Our target is protein-disulfide reductase from Caenorhabditis brenneri.

Here is its sequence: MSELLNGVQLLNQDSQVVDGGEHLKGKVVGLYFSASWCPPCRAFTPKLVRFFNEIKKNHPEFEVVFVSRDREDGDLREYFLEHMGEWVAIQFGDPKIQELLAQYEVKTIPSMRIIKPNGDVVVADARTEIQEKGSDPEALWEEWLAFYE

And here is the starting minibinder: GLVEELRNYLAENGFSDIEIKLYEKGGIAFIDVFIFSGSARRLAEVARRFFTERGFEDNRDAFPDPTILSFWDPRERKRYYVLVID

A model of the two together, with the target as the first chain:
């Protein structure tokens, strides 16, 4: 159960808005900090999509929340809808975006954290792990779950 | 167009098991090159030759990852990012 995003409205791939607390209940959440203008982000996002799709086959509890550094709503929505997987995004302009950047001390993008429902970090550098180990997604998932309790 | 020329050039240099997509916004283009066999680093070096031979300016040190490429076309006044994705 993710408590971190209670009351935060999340955009899904059908352009609908869901409550973060309800949507993330029972999920293993990856916070994905990214932006459409960022070349390394654009190079990484397809790898995350492939990893996510493989993991979802046997682990439907995996969820990703896109935390955008885009400067306009249209850029956020286009990047999310055209380039990302079947996950959710914090809406443009929501103050939670800046709060999460500060809370997790995000200095660079792309960055990804795997978190517990209370916001505690299980995997601090999930971006690098997916980049380097994502070709064996089940093995990587098992590593992550070893620390998830 | 430029993408078809790049595809042919890459194929002539041994990289035919690829998919190329172009995304453009605001005077910037992203060329995503998905490689399914072979070396992404070597493909990136071939792509550098393709663009420099055609008069693009290569900002070779823009990114530490050698498979994320940055070129400036002075004729179009347009930046091209080429992303080799393995």
């Amino acid at each position: 159960m993710s408590e971190l995003l209670n009351g935060v409205q999340l955009l899904n791939q059908d352009s609908q808005v869901v409550d973060g607390g309800e949507h993330l209940k029972g999920k293993v959440v990856g916070l994905y900090f990214s932006a459409s203008w960022c070349p390394p982000c654009r190079a990484f996002t397809p790898k995350l999509v492939r990893f996510f799709n493989e993991i979802k086959k046997n682990h439907p509890e995996f969820e990703v929340v896109f935390v955008s550094r885009d400067r306009e709503d249209g850029d956020l929505r286009e990047y999310f809808l055209e380039h990302m997987g079947e996950w959710v995004a914090i809406q443009f302009g929501d103050p939670k975006i800046q709060e999460l950047l500060a809370q997790y001390e995000v200095k660079t993008i792309p960055s990804m954290r795997i978190i517990k429902p209370n916001g505690d970090v299980v995997v601090a550098d999930a971006r690098t792990e997916i980049q380097e180990k994502g070709s064996d997604p089940e093995a990587l998932w098992e590593e992550w779950l070893a620390f998830y309790e | 167009g430029l993408v078809e020329e790049l595809r042919n050039y890459l194929a002539e240099n041994g990289f035919s098991d690829i998919e190329i997509k172009l995304y453009e916004k605001g005077g910037i283009a992203f060329i995503d090159v998905f490689i399914f066999s072979g070396s992404a680093r070597r493909l990136a070096e071939v792509a550098r030759r393709f663009f420099t031979e055609r008069g693009f300016e290569d900002n070779r040190d823009a990114f530490p990852d050698p498979t994320i490429l940055s070129f400036w076309d002075p004729r179009e006044r347009k930046r091209y990012y080429v992303l080799v994705i393995d």

Every structure and outcome that follows is a computed prediction, unconfirmed by experiment.

## Positions 25 and 83

We begin with two binder substitutions, p.Lys25Gln and p.Leu83Ile. Lys25, on the first strand, forms salt bridges with target Asp75 and Glu78. Leu83, on the fourth, rests against target Arg42 and Ala43.

This variant is predicted to lose affinity, so the starting sequence remains our working design. Gln25 hydrogen-bonds to target Ser36 and Asp75, while Ile83 trades target Arg42 for Pro39. Among other shifts, binder Ile85 leaves target Ala43 and Lys47. Isoleucine branches close to the backbone and may fit less well than leucine, but this pair cannot separate the two effects.

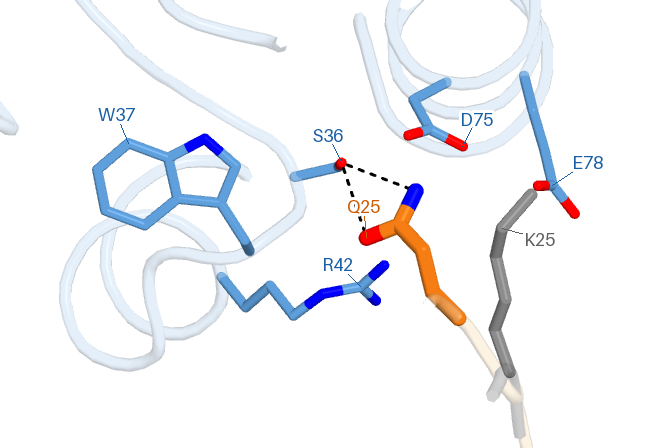
Here is p.Lys25Gln, old side chain in gray and new in orange, with target Ser36, Trp37, Arg42, Asp75 and Glu78 in blue. The close-ups each come from a single predicted structure, whose polar contacts are dashed; the text goes by what most predictions agree on, which may be fewer bonds.

## Position 6

Next comes p.Leu6Phe, in the binder's first helix, where the leucine has no steady contact with the target.

Introduced into this binder, p.Leu6Phe is predicted to be neutral for binding. The phenylalanine finds no lasting partner on the target either, which probably explains the indifference. We keep leucine.

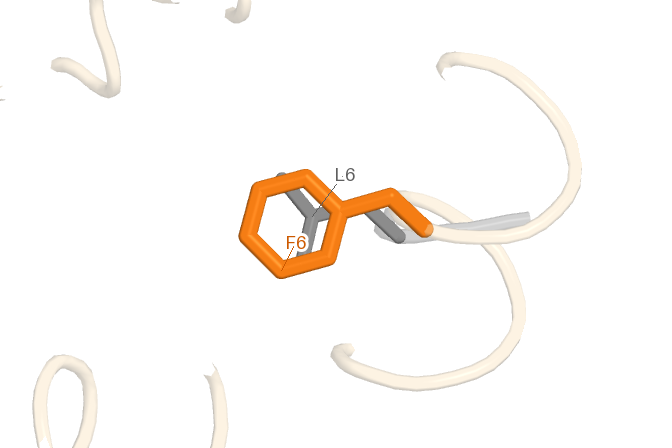
This is p.Leu6Phe, with no target residue near enough to draw.

## Position 42

Now p.Arg42Glu reverses a charge in the second helix. This is the binder's own Arg42, which does not engage the target.

Swapping in p.Arg42Glu is expected to leave an equally good binder, and we do not carry it forward. Glu42 also stays off the interface, so its charge presumably matters little. Binder Ile85 loses touch with target Lys47, at no apparent cost.

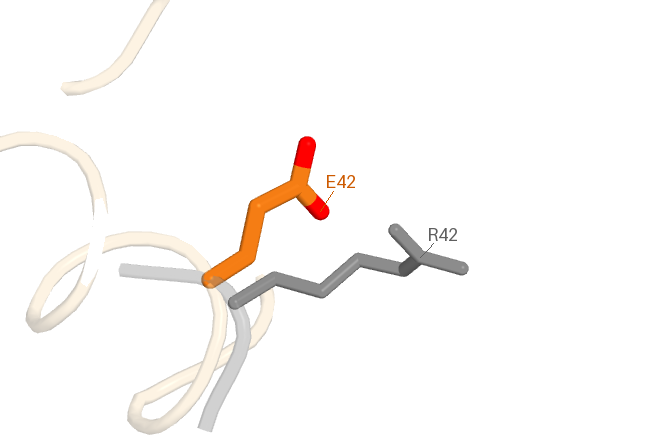
The binder's p.Arg42Glu appears without any target residue in range.

## Positions 28 and 36

Let's take p.Ile28Thr, on the binder's second strand, together with p.Phe36Tyr, in a loop. Neither original residue touches the target consistently.

For this binder, the pair is predicted to help binding, and both enter the working design. Yet neither new residue makes a steady target contact, and binder Ile85 slips away from target Lys47. Both substitutions add a hydroxyl, but the contacts do not explain the gain, and we cannot credit either alone.

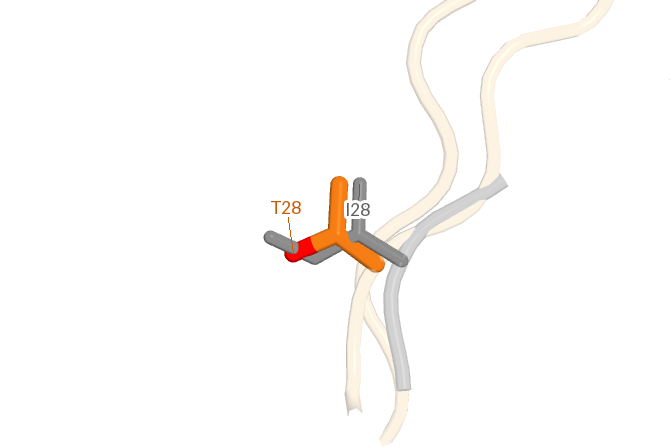
We see p.Ile28Thr, with no target residue close enough to show.

## Position 23

With p.Tyr23Phe, we remove a hydroxyl from the binder's first strand, where the tyrosine lies against target His83.

The p.Tyr23Phe variant loses affinity in the prediction, so tyrosine stays. Phenylalanine still meets His83, leaving no lost contact to blame. Perhaps the hydroxyl suits the polar surroundings on this part of the target.

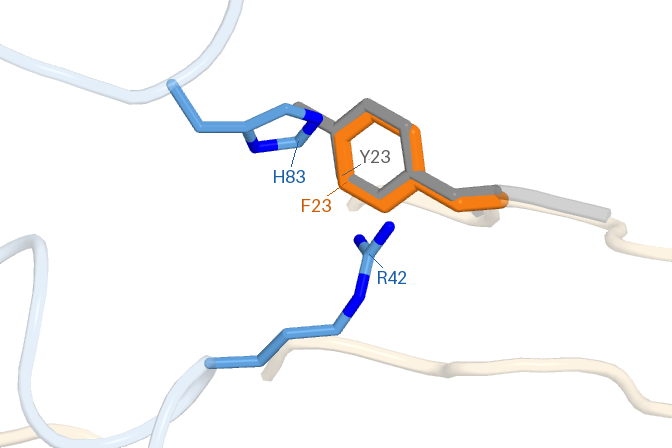
Here p.Tyr23Phe is shown beside target Arg42 and His83.

## Position 32

On the second strand, p.Asp32Phe replaces a small acid with an aromatic ring. In the working design, Asp32 has no steady partner on the target.

Introduced here, p.Asp32Phe is a predicted improvement for binding, and we adopt it. Phe32 packs against target Arg42. Binder Tyr23 now reaches that arginine too and hydrogen-bonds to target Glu78, while binder Ile85 exchanges target Ala43 for Lys47.

Why might a ring beat an acid beside an arginine? Arginine offers a hydrocarbon stem and a flat, positively charged tip, both good partners for an aromatic face. The ring probably exploits that surface and may help settle its neighbors.

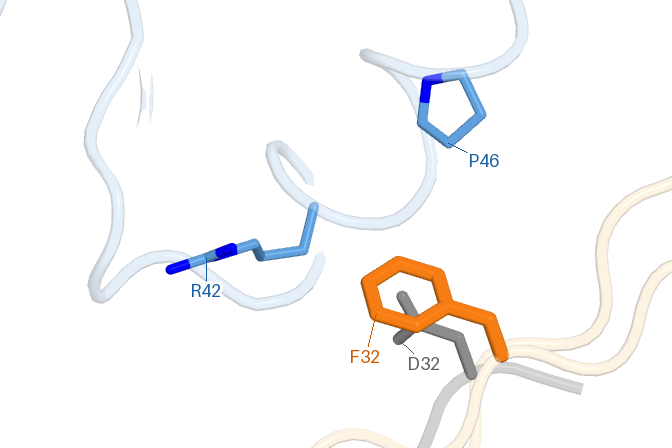
This view shows p.Asp32Phe with target Arg42 and Pro46.

## Positions 30 and 86

Now consider p.Phe30Trp with p.Asp86Glu. Binder Phe30, on the second strand, covers target Pro39 and Arg42. Asp86, at the binder's tail, makes a salt bridge with target Lys47 and a backbone hydrogen bond to target Arg50.

Swapping in both leaves predicted binding about the same, and neither is kept. Trp30 retains the same partners, and binder Ile68 picks up target Pro39. Glu86 keeps the hydrogen bond but loses the salt bridge. There seems to be room for a larger ring at position 30, although opposing effects could be cancelling.

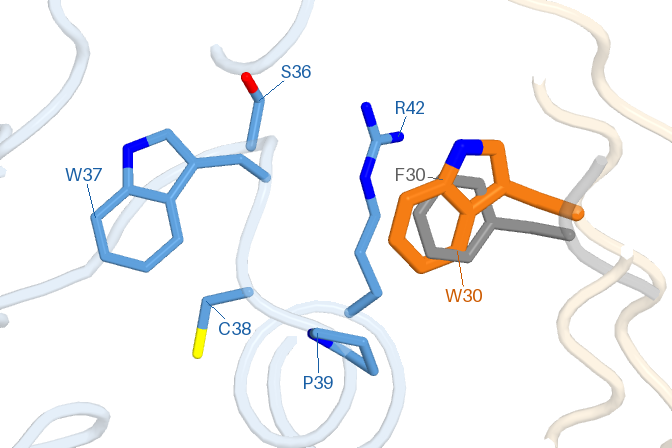
Around p.Phe30Trp we see target Ser36, Trp37, Cys38, Pro39 and Arg42.

## Position 63

The substitution p.Phe63Trp enlarges a ring in a binder loop, where phenylalanine sits against target Pro39 and Pro40.

For this binder, p.Phe63Trp is computed to hinder binding, so we retain phenylalanine. Tryptophan touches both prolines, and binder Ile85 regains target Ala43, so the contacts alone do not account for the loss. Prolines often pair well with aromatic faces, but the bulkier ring may sit less comfortably here.

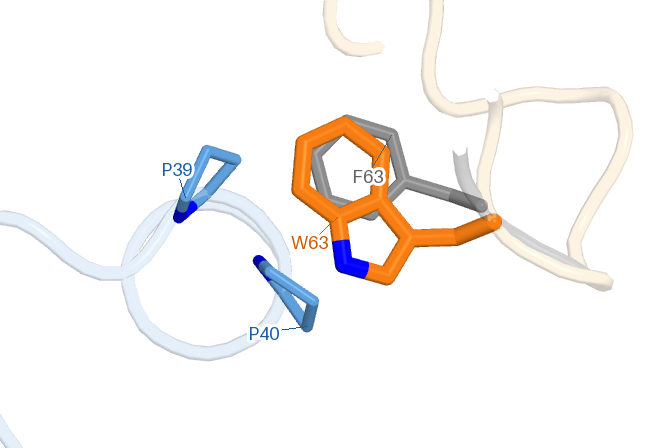
Target Pro39 and Pro40 are drawn next to p.Phe63Trp.

## Positions 32 and 34

Two second-strand residues change together in p.Phe32Asp and p.Phe34Tyr. Binder Phe32 leans on target Arg42, and binder Phe34 on target Pro46.

The double variant loses a great deal of predicted affinity and is set aside. Tyr34 still meets Pro46, but Asp32 holds no steady contact. Binder Tyr23 loses target Arg42 and Glu78, and binder Lys25 loses its bridge to that glutamate. Removing the ring at position 32 probably undoes the network around it, though the new hydroxyl at 34 may add its own cost.

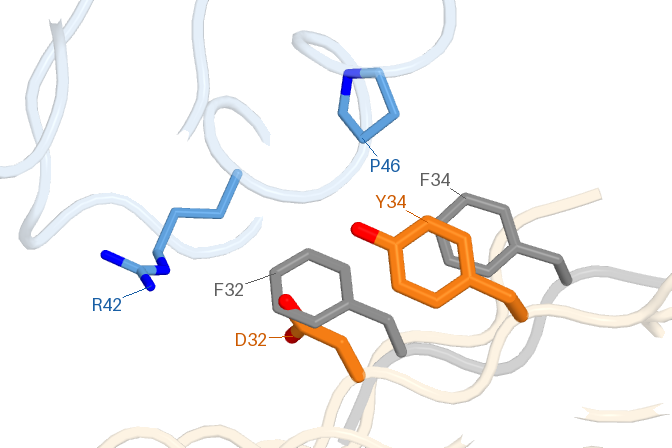
Both p.Phe34Tyr and p.Phe32Asp appear with target Arg42 and Pro46.

## Position 83

With p.Leu83Val, we shorten the fourth-strand side chain that contacts target Arg42 and Ala43.

Introduced into the working design, p.Leu83Val is a large predicted setback for binding. The binder can no longer be placed confidently on the target, so we have no new contacts to read. Valine, like the isoleucine we saw earlier, branches right beside the backbone, which suggests that leucine's shape and reach matter here. Leucine stays.

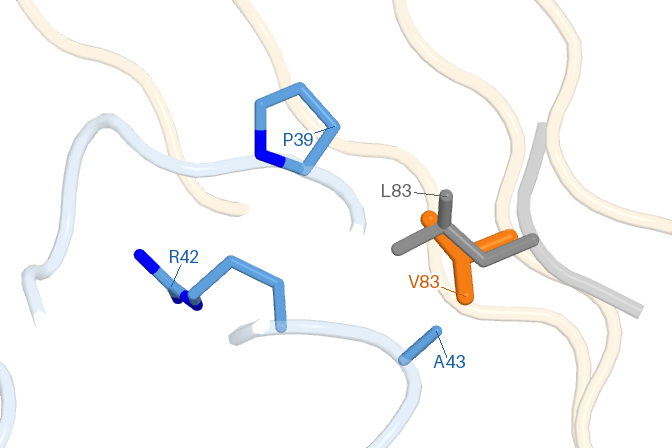
Here is p.Leu83Val among target Pro39, Arg42 and Ala43.

## Position 81

Along the same strand, p.Tyr81Phe takes the hydroxyl off a tyrosine that rests on target Pro39.

Swapping in p.Tyr81Phe is predicted to leave binding about as strong. Phe81 keeps the proline contact, suggesting that the ring does the work and the hydroxyl is dispensable. The working design continues with tyrosine.

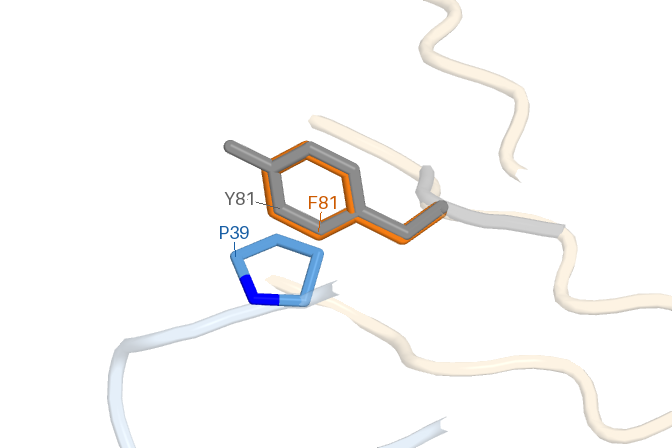
This close-up pairs p.Tyr81Phe with target Pro39.

## Positions 25 and 34

Next we combine p.Lys25Asn and p.Phe34Ile. Recall that binder Lys25 bridges to target Asp75 and Glu78, while binder Phe34 lies on target Pro46.

For this binder, the combination is expected to hinder binding severely, and we drop it. Asn25 only grazes target Ser36 and Asp75, and Ile34 has no steady contact. Binder Ile85 also leaves target Pro46 and picks up Ala43. Both replacements may simply be too short to reach their partners well, but we cannot divide the loss between them.

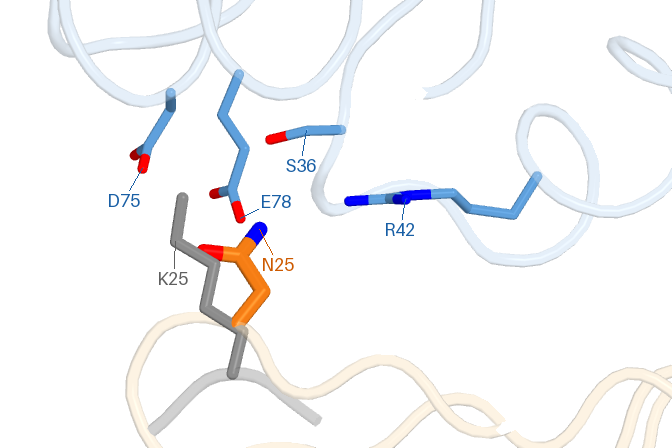
We see p.Lys25Asn with target Ser36, Arg42, Asp75 and Glu78.

## Positions 30 and 81

Here p.Phe30His and p.Tyr81Asn put more polar side chains on the binder's second and fourth strands. Both original rings touch target Pro39, and Phe30 also touches target Arg42.

This variant is predicted to lose much of its affinity, so neither substitution survives. No reliable bound arrangement emerges. Large aromatic replacements are tolerated at both positions, so a plausible reading is that Pro39 needs broad, nonpolar cover. Either substitution, or both, could be responsible.

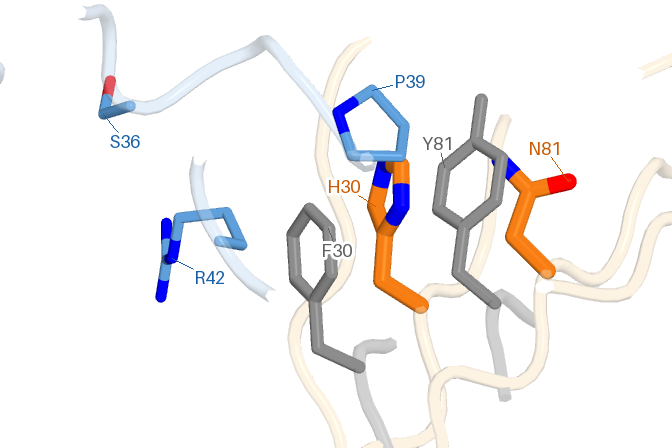
Target Ser36, Pro39 and Arg42 accompany p.Phe30His and p.Tyr81Asn.

## Positions 23 and 81

Now two binder tyrosines change, through p.Tyr23Gln and p.Tyr81Ile. Tyr23 contacts target Arg42 and His83 and hydrogen-bonds to target Glu78. Tyr81 covers target Pro39.

Introduced together, they are a major setback for modelled binding, and both tyrosines stay. The binder's placement is too uncertain to assign contacts. Glutamine can still hydrogen-bond and isoleucine is still hydrophobic, so what is missing may be the flat ring at one or both sites.

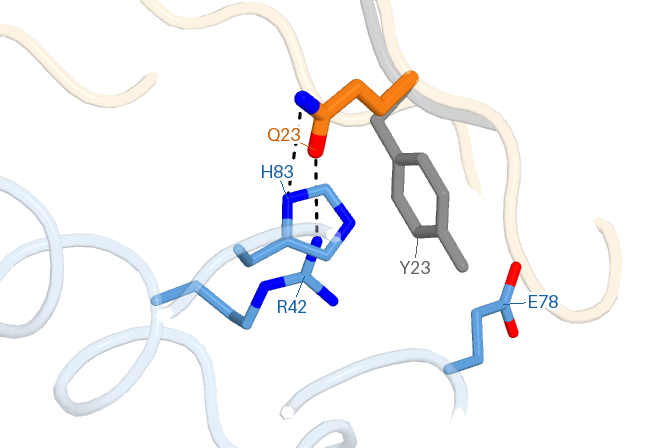
This is p.Tyr23Gln alongside target Arg42, Glu78 and His83.

## Position 32 again

The substitution p.Phe32Arg puts a long, positive side chain on the second strand, in place of the ring that lies against target Arg42.

Swapping in p.Phe32Arg is predicted to leave a far weaker binder, so we keep the ring. Arg32 merely brushes target Arg42, Pro46 and His83. Binder Tyr23 loses target His83, and binder Lys25 loses target Glu78, despite some added packing along the fourth strand. Repulsion between the arginines may contribute, but aspartate also fares worse than phenylalanine here, which points to aromatic packing as the advantage.

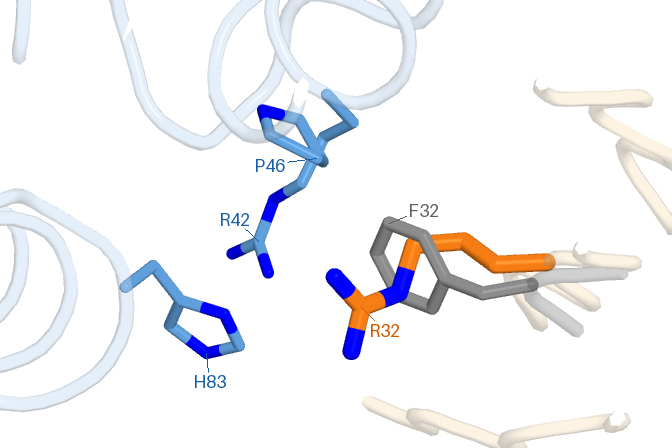
Here p.Phe32Arg is drawn with target Arg42, Pro46 and His83.

## Position 68

Let's move to the binder's third strand for p.Ile68Ser. The isoleucine nestles against target Pro40 and Ala43.

For this binder, p.Ile68Ser sharply hinders predicted binding, and isoleucine stays. We get no trustworthy picture of the complex. Serine is small and polar, so it probably leaves a gap over two nonpolar side chains that offer its hydroxyl nothing.

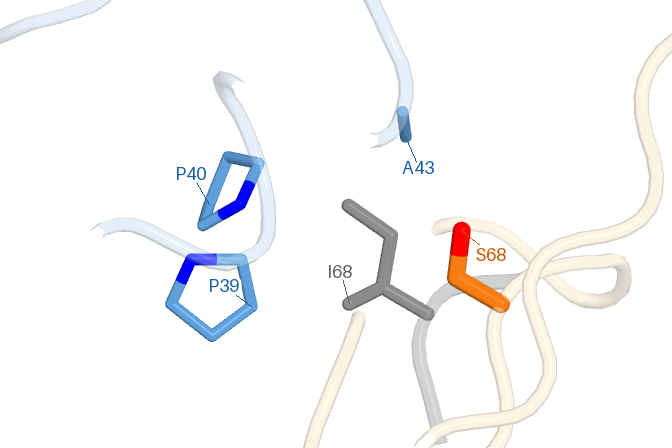
Target Pro39, Pro40 and Ala43 are shown around p.Ile68Ser.

## Position 25 on its own

We return to p.Lys25Gln, this time alone, replacing the first-strand lysine that pairs with target Asp75 and Glu78.

The p.Lys25Gln variant roughly keeps its predicted affinity, and the working design retains lysine. Gln25 hydrogen-bonds to target Ser36, Arg42 and Asp75, which plausibly makes up for the salt bridges. Binder Ile85 shifts from target Pro46 to Ala43. This casts suspicion on p.Leu83Ile in our first variant, although the surrounding design has changed since then.

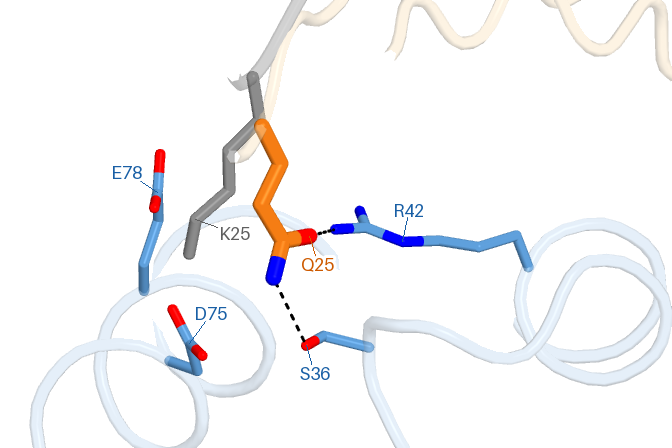
We see p.Lys25Gln near target Ser36, Arg42, Asp75 and Glu78.

## What this target wants

Our best design carries p.Ile28Thr, p.Asp32Phe and p.Phe36Tyr. It is predicted to bind far better than the starting design, with a confidently modelled interface.

Here is its sequence: GLVEELRNYLAENGFSDIEIKLYEKGGTAFIFVFIYSGSARRLAEVARRFFTERGFEDNRDAFPDPTILSFWDPRERKRYYVLVID

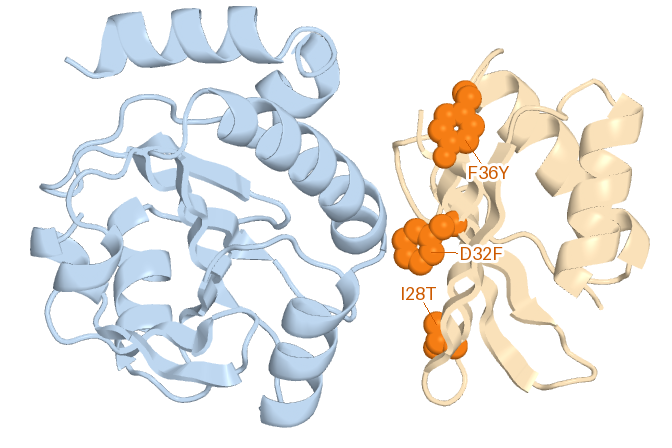
The whole final complex shows the target in pale blue and the binder in pale orange, with side chains that differ from the start as orange spheres.

So what should you take away? The predictions favor a sheet that presents aromatic and hydrophobic side chains to the target's helical stretch from Pro39 to Lys47. Binder positions 30, 63 and 81 put rings around target Pro39, with phenylalanine preferred over tryptophan at 63. Binder Phe34 covers target Pro46, and Phe32 against target Arg42 is the one gain we can assign to a single substitution. Binder Ile68, Leu83 and Ile85 supply the aliphatic packing.

Around that patch, the predictions favor polar partners: tyrosine at binder position 23 for target Glu78, and lysine or glutamine at 25 for target Asp75. Binder Asp86 meets target Lys47 and Arg50, though its salt bridge may be dispensable. Binder Thr28 and Tyr36 are favored as a pair, for reasons the contacts leave open.

The predictions argue against aspartate or arginine at binder position 32, valine at 83 and serine at 68. On the evidence of paired substitutions, they also argue against giving up the large rings at 23, 30, 34 and 81. Above all, they favor keeping the target's prolines and its Arg42 well covered.